Q: The target is Endonuclease III from Archaea, with this sequence: MADPGSYVLVVDCDGPVTIEVGALGKITFDGSYAYVGSAFGPGGLSRVDRHRELASGDRTTQHWHIDYLLGDESVQLVTVETYPDRDIECALATALREAGCEPVAAFGASDCDCGSHLWGLETLSLPVTVKTV

The starting minibinder is: QPLRDLRDYLWRNYPGISRYYRERGLEDSLDLFQIFADASSQDELEQVAASPEYEQFLRDLADFARANQ

The two are predicted to dock like this:
Amino acid sequence: MADPGSYVLVVDCDGPVTIEVGALGKITFDGSYAYVGSAFGPGGLSRVDRHRELASGDRTTQHWHIDYLLGDESVQLVTVETYPDRDIECALATALREAGCEPVAAFGASDCDCGSHLWGLETLSLPVTVKTV
Amino acid sequence: QPLRDLRDYLWRNYPGISRYYRERGLEDSLDLFQIFADASSQDELEQVAASPEYEQFLRDLADFARANQ
């Protein structure tokens, strides 16, 4: 379904692992992360299907920063939380910050003032306050 | 903003560009076209524009534009 919306990916990096994130260069990841995304282009939330294909190895071309993370063999896509028809990227980032998660600087740097797209998690689970935004 | 203007052009011509690339087997340009057109932010546009395939994509797009003037 190509409906628009916001989403969060939970990824687990079996690290420490150093990944070349396109033009951003090498970044070392260890543990779990939440990626906050917005899907209001023509494809809508079908971009989540592309994320799953990259994580599974069914797709190998990488353009967005998140593509390089998902495509690494040490990285597993654990869960996806979608928020259909809701443009709440900044609210999700705020909820992650308020839950005490640390941003990964420069990763998918946003045009808005909501901070980073990628946040370190203490566990494989999203905080309840993020799930219920 | 040049990248947003390009995305707007791609949106206006989406079915035609998609068909043109598909008919000619331009798989790399088709993939990049779809990701560029679907970008939700300036950051996502810039990330795609930094791809090694971007220059070839622009050349293929220029070929489309000439064929459909």

A: Every structure and binding outcome here comes from computational prediction, not from measurement.

Q: What does Ile35Val, in the binder's second helix, do?

A: It is predicted to be beneficial and is carried forward. Valine rests against the target's Arg50, His63 and Trp64, just as isoleucine does. The side chain stays branched and nonpolar but loses one carbon. It may fit more easily, though the unchanged partners don't explain the gain.

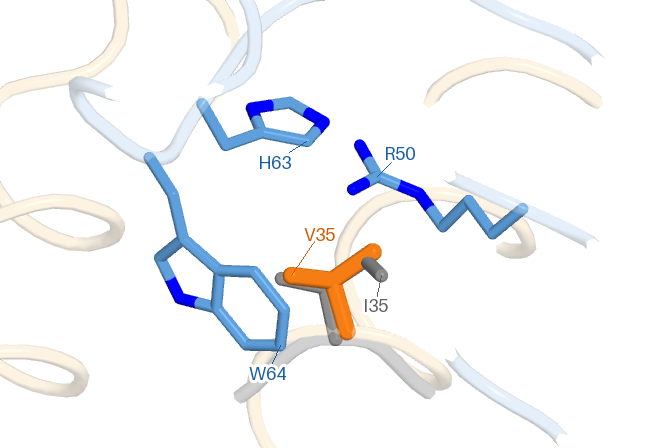
Ile35Val beside target Arg50, His63 and Trp64, with the old side chain gray, the new one orange and the target's residues blue. Only one of the repeated predictions is pictured each time, with dashes for its possible hydrogen bonds; the text goes by what most predictions agree on, which may be fewer bonds.

Q: How about Ala39Leu, in the loop after that helix?

A: Predicted binding is sharply reduced, so alanine stays. Alanine only grazes target Arg47 and Trp64, and with leucine the binder cannot be placed reliably. There is probably too little room here for a larger side chain.

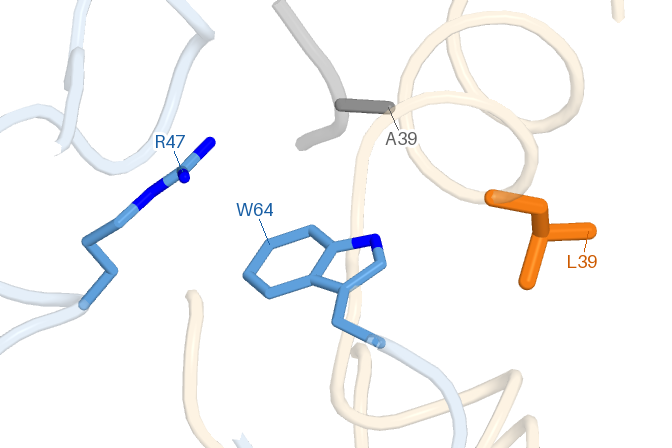
Ala39Leu laid onto the earlier pose, near target Arg47 and Trp64.

Q: What happens with Asp31Asn, Leu32Gln and Glu44Pro together?

A: The set is predicted to be strongly deleterious and is dropped. Binder Asp31 and Glu44 form salt bridges with target Arg59 and Arg47, respectively, while binder Leu32 lies against target His63. The variant has no dependable pose. It removes both charges, makes a nonpolar contact polar and puts proline in the third helix, so no single mutation can be blamed.

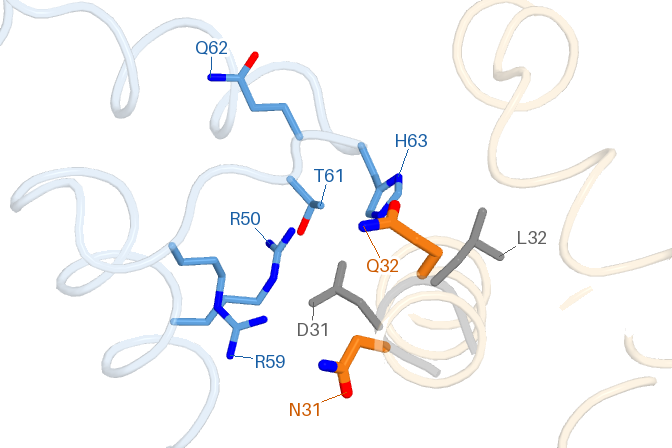
Asp31Asn and Leu32Gln laid onto the earlier pose, near target Arg50, Arg59, Thr61 and His63.

Q: And Leu32Ala, Asp43Glu and Glu53Asp?

A: They are expected to reduce affinity greatly and are not kept. Alanine retains little of leucine's contact with target His63. Binder Asp43 hydrogen-bonds to the backbone of target Ser110 and Asp111, whereas glutamate loses those bonds and sits near the like-charged target Glu89. The new Asp53 gains a hydrogen bond to target His63, but binder Ser40, Glu44 and Ser51 each lose one. The losses seem to outweigh the gain.

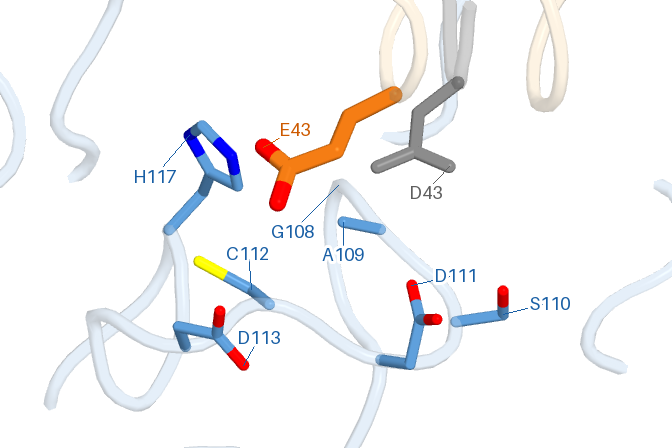
Asp43Glu beside target Ala109, Ser110, Asp111 and Cys112.

Q: What comes of Val35Thr, Gln47Met and Val48His?

A: Predicted binding falls steeply, and the best design so far stands. All three original residues touch target Trp64, and binder Gln47 also hydrogen-bonds to the backbone of target His65 and Gly108. No trustworthy complex emerges afterwards. Polar replacements for the valines may suit the tryptophan ring poorly, and methionine lacks glutamine's amide.

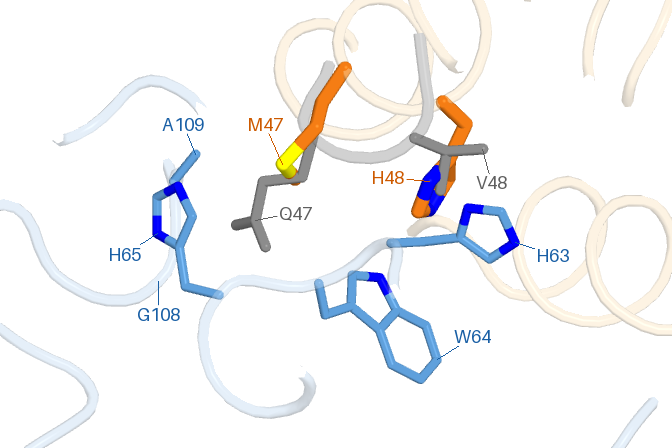
Gln47Met and Val48His near target His63, Trp64 and His65.

Q: How does a step with Val35Arg, Gln42Tyr and Glu44Val fare?

A: It is rejected, with a large predicted loss of affinity. Beforehand, binder Val35 touches target Arg50, the backbone of binder Gln42 bonds to target Asp111, and binder Glu44 pairs with target Arg47. The variant's placement is uncertain. Adding a positive charge and removing a negative one plausibly works against those arginines.

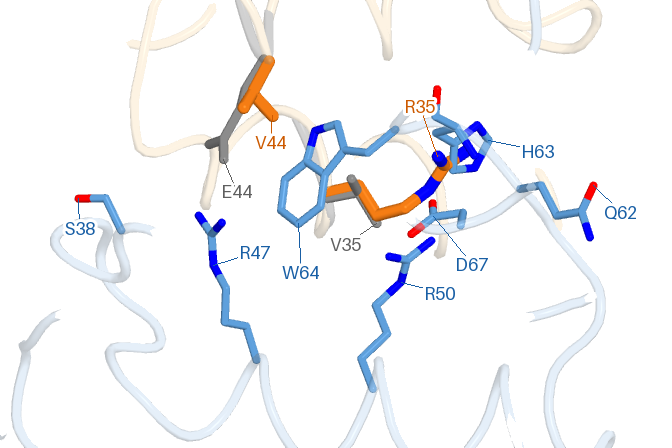
Val35Arg and Glu44Val laid onto the earlier pose, near target Arg47, Arg50 and Trp64.

Q: What about Asp28Thr, Ala39Glu and Asp43His?

A: This combination is predicted to be highly deleterious and is discarded. Binder Asp28 only brushes target Thr61, and binder Ala39 makes similarly light contact, while binder Asp43 bonds to the backbone of target Ser110 and Asp111. No reliable pose remains. Glutamate may crowd position 39, as leucine seems to, but its effect isn't isolated.

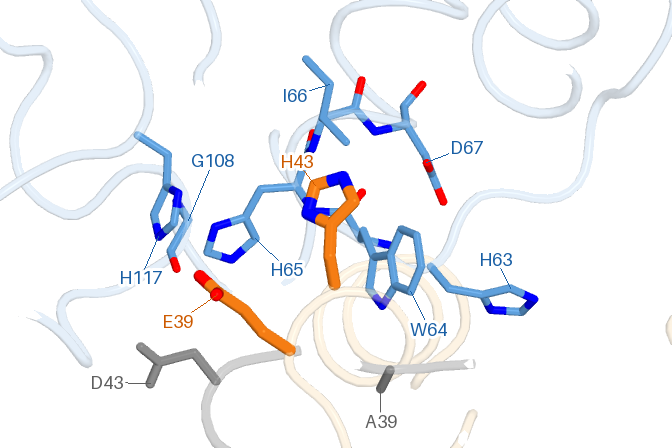
Asp43His and Ala39Glu laid onto the earlier pose, near target Trp64, His65 and Asp67.

Q: And Asp31Ser with Ser41Ile and Glu53Met?

A: Predicted binding is much reduced, so none is retained. Binder Ser41 and Glu53 hardly reach the target, but binder Asp31 pairs with target Arg59 and hydrogen-bonds to target Thr61 and His63. Losing that carboxylate is a reasonable suspect, though three mutations and no settled pose leave the cause open.

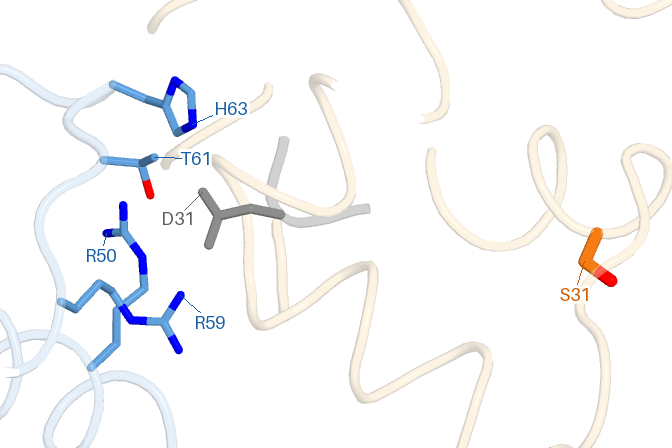
Asp31Ser laid onto the earlier pose, near target Arg50, Arg59, Thr61 and His63.

Q: What does Asp31Glu do alone?

A: It is expected to enhance affinity and joins Val35 in the best design so far. Glutamate keeps the charge and reaches farther, forming salt bridges with both Arg50 and Arg59 of the target. It gives up aspartate's hydrogen bonds to target Thr61 and His63, though it still touches the histidine. Contacts shift elsewhere too, but engaging the second arginine is the likeliest benefit.

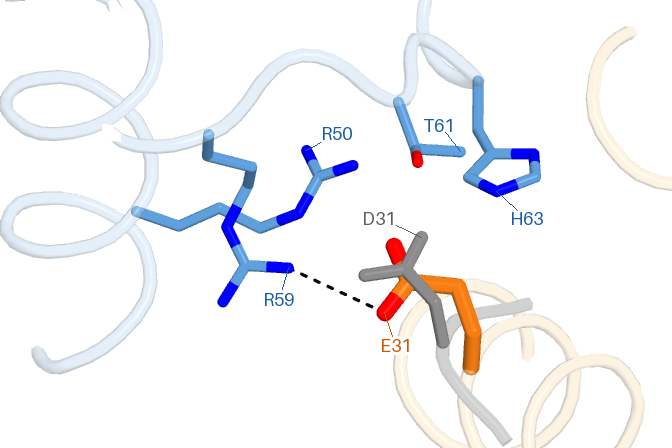
Asp31Glu beside target Arg50, Arg59, Thr61 and His63.

Q: How do Asp38Tyr, Ser40Asn and Asp43His turn out?

A: A large drop in affinity is predicted, and they are set aside. Binder Asp38 hydrogen-bonds to the backbone of target Gly43, and binder Ser40 to target Arg47, while binder Asp43 now makes little contact. The variant finds no convincing position. Larger side chains may be unable to reproduce those close polar contacts.

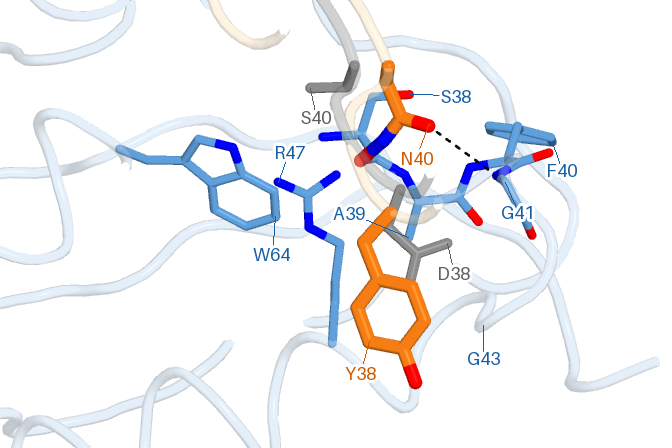
Asp38Tyr and Ser40Asn near target Ser38, Gly41, Gly43 and Arg47.

Q: What about Gln47Ile, in the third helix?

A: It is predicted to be strongly deleterious, so glutamine remains. In this design glutamine lies against target Trp64 and His65, hydrogen-bonding to that histidine and to the backbone of target Ala23. Isoleucine keeps only the packing against the histidine, and binder Ser40 loses its hold on target Ser38 and Arg47. This suggests the site needs a side chain that can both pack and hydrogen-bond.

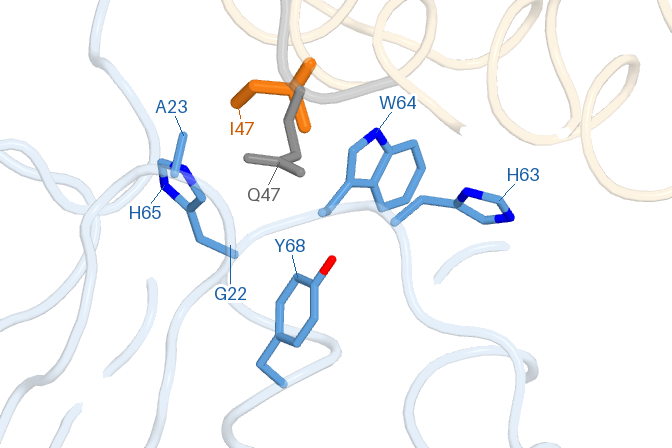
Gln47Ile beside target Ala23, Trp64 and His65.

Q: And Leu32Arg, Ala37Lys and Asp38Phe?

A: Expected affinity is far lower, and the step is abandoned. The original residues contact target His63, Pro42 and Gly43, respectively, and the variant has no credible pose. Two added positive charges and a lost negative one probably suit this arginine-bearing surface badly, though phenylalanine's bulk could also matter.

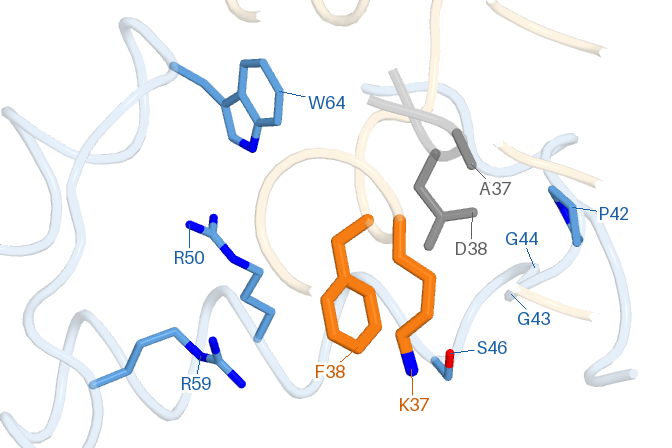
Asp38Phe and Ala37Lys near target Pro42, Gly43, Arg50 and Trp64.

Q: What do Pro15Val, Glu53Gly and Ala62Gly do?

A: Predicted binding is improved, and all three are carried forward. They sit in the binder's first helix, a loop and the fourth helix, with no lasting target contact before or after. Elsewhere, binder Glu31 gains a hydrogen bond to target Thr61, and binder Ser40 and Gln47 regain bonds to the backbone of target Ser38 and His65, while some other contacts fade. The effect is presumably indirect, and no one mutation can be credited.

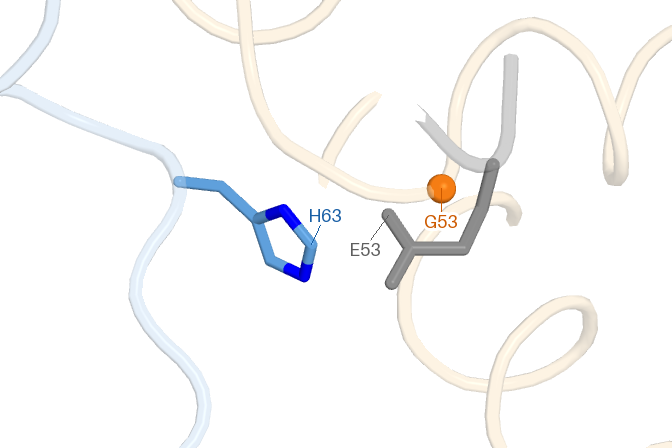
Glu53Gly shown with target His63.

Q: How about Asp38Asn, Ala39Asp and Ser51Pro?

A: Together they are expected to reduce affinity severely and are left out. Binder Asp38 bonds to target Gly43 and Arg47, binder Ala39 skims target Arg47 and Trp64, and binder Ser51 bonds to target His63. The new complex is too uncertain to interpret. Crowding at position 39, the lost serine hydroxyl or the relocated charge could each contribute.

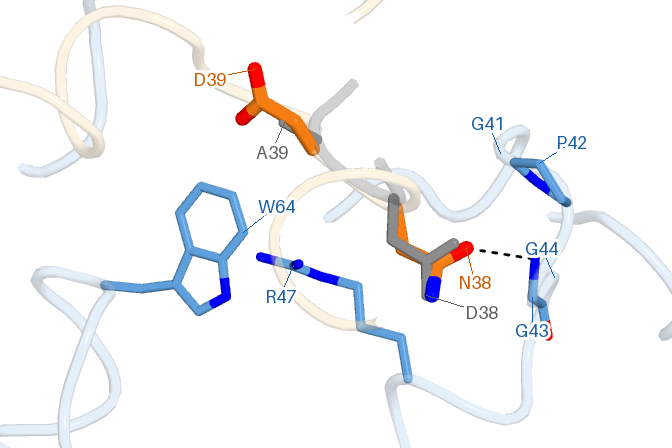
Asp38Asn and Ala39Asp near target Gly43, Arg47 and Trp64.

Q: What happens with Val35Ser by itself?

A: Predicted binding is greatly reduced, so valine stays. Serine still touches target His63 and Trp64 and adds a hydrogen bond to the histidine. However, it loses valine's contact with target Arg50, and binder Glu31 loses its salt bridge to that arginine. Nonpolar bulk appears to be worth more here than an extra hydrogen bond.

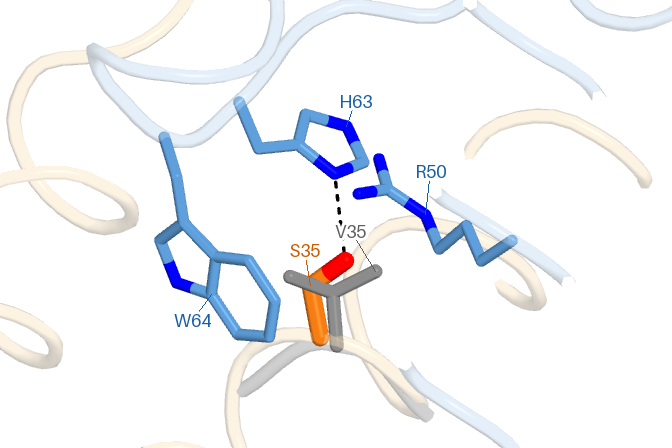
Val35Ser beside target Arg50, His63 and Trp64.

Q: And Gln47Arg?

A: This mutation is predicted to be very deleterious and is not adopted. Arginine still meets target Trp64 but loses glutamine's packing and hydrogen bond with target His65. Among other shifts, binder Ser40 loses its bond to target Arg47. Taken with isoleucine, this suggests that glutamine's size and neutral amide matter more than polarity alone.

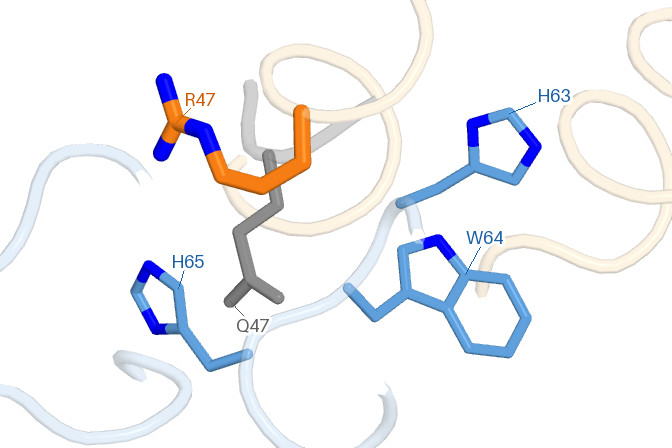
Gln47Arg beside target His63, Trp64 and His65.

Q: What about Val35Asn, Gln42His and Glu44Arg?

A: They bring a major reduction in predicted binding and are dropped. The binder adopts a different pose, in which asparagine trades valine's packing for a hydrogen bond to target His63. Arginine loses glutamate's contacts with target Arg47 and Trp64, and position 42 has no stable contact either way. Charge reversal and lost packing may both drive the shift.

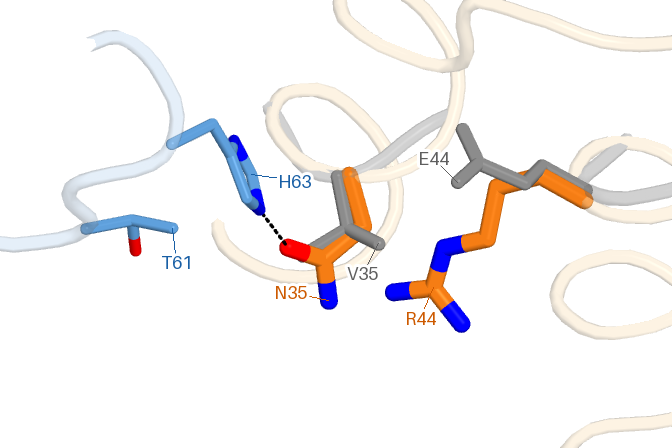
Val35Asn and Glu44Arg near target Thr61 and His63, with the old binder laid onto the new pose.

Q: Which design is best overall?

A: The one carrying Pro15Val, Asp31Glu, Ile35Val, Glu53Gly and Ala62Gly: QPLRDLRDYLWRNYVGISRYYRERGLEDSLELFQVFADASSQDELEQVAASPGYEQFLRDLGDFARANQ

Its predicted binding is far better than the starting design's, and its interface is modelled with confidence.

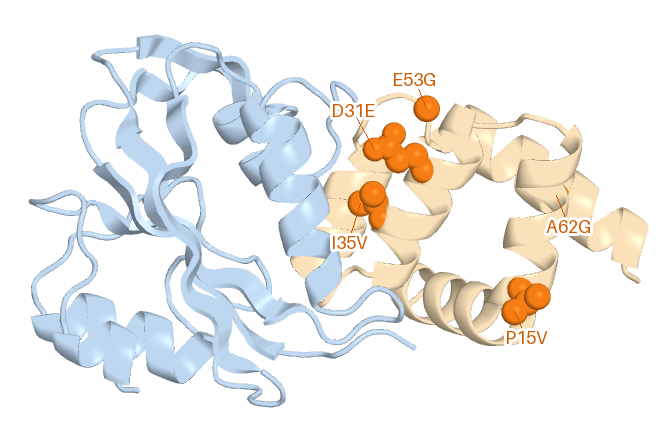
The whole final complex, with the target pale blue, the binder pale orange and side chains that differ from the start as orange spheres.

Q: What does this target want from a binder?

A: The predictions favor nonpolar packing around target His63 and Trp64, supplied by binder Leu32, Val35 and Val48, with valine the best residue tried at 35. Around that patch they favor acidic side chains: binder Glu31 reaching target Arg50 and Arg59, and binder Glu44 pairing with target Arg47. Glutamine is preferred at binder position 47, against target Trp64 and His65. Binder Asp38, Ser40 and Ser51 add hydrogen bonds, though they, like positions 32, 44 and 48, are changed only in combinations.

On the binder, the predictions argue against bulk at 39, a polar residue at 35, and isoleucine or arginine at 47. Less directly, they also disfavor removing negative charges or adding positive ones opposite the target's arginines.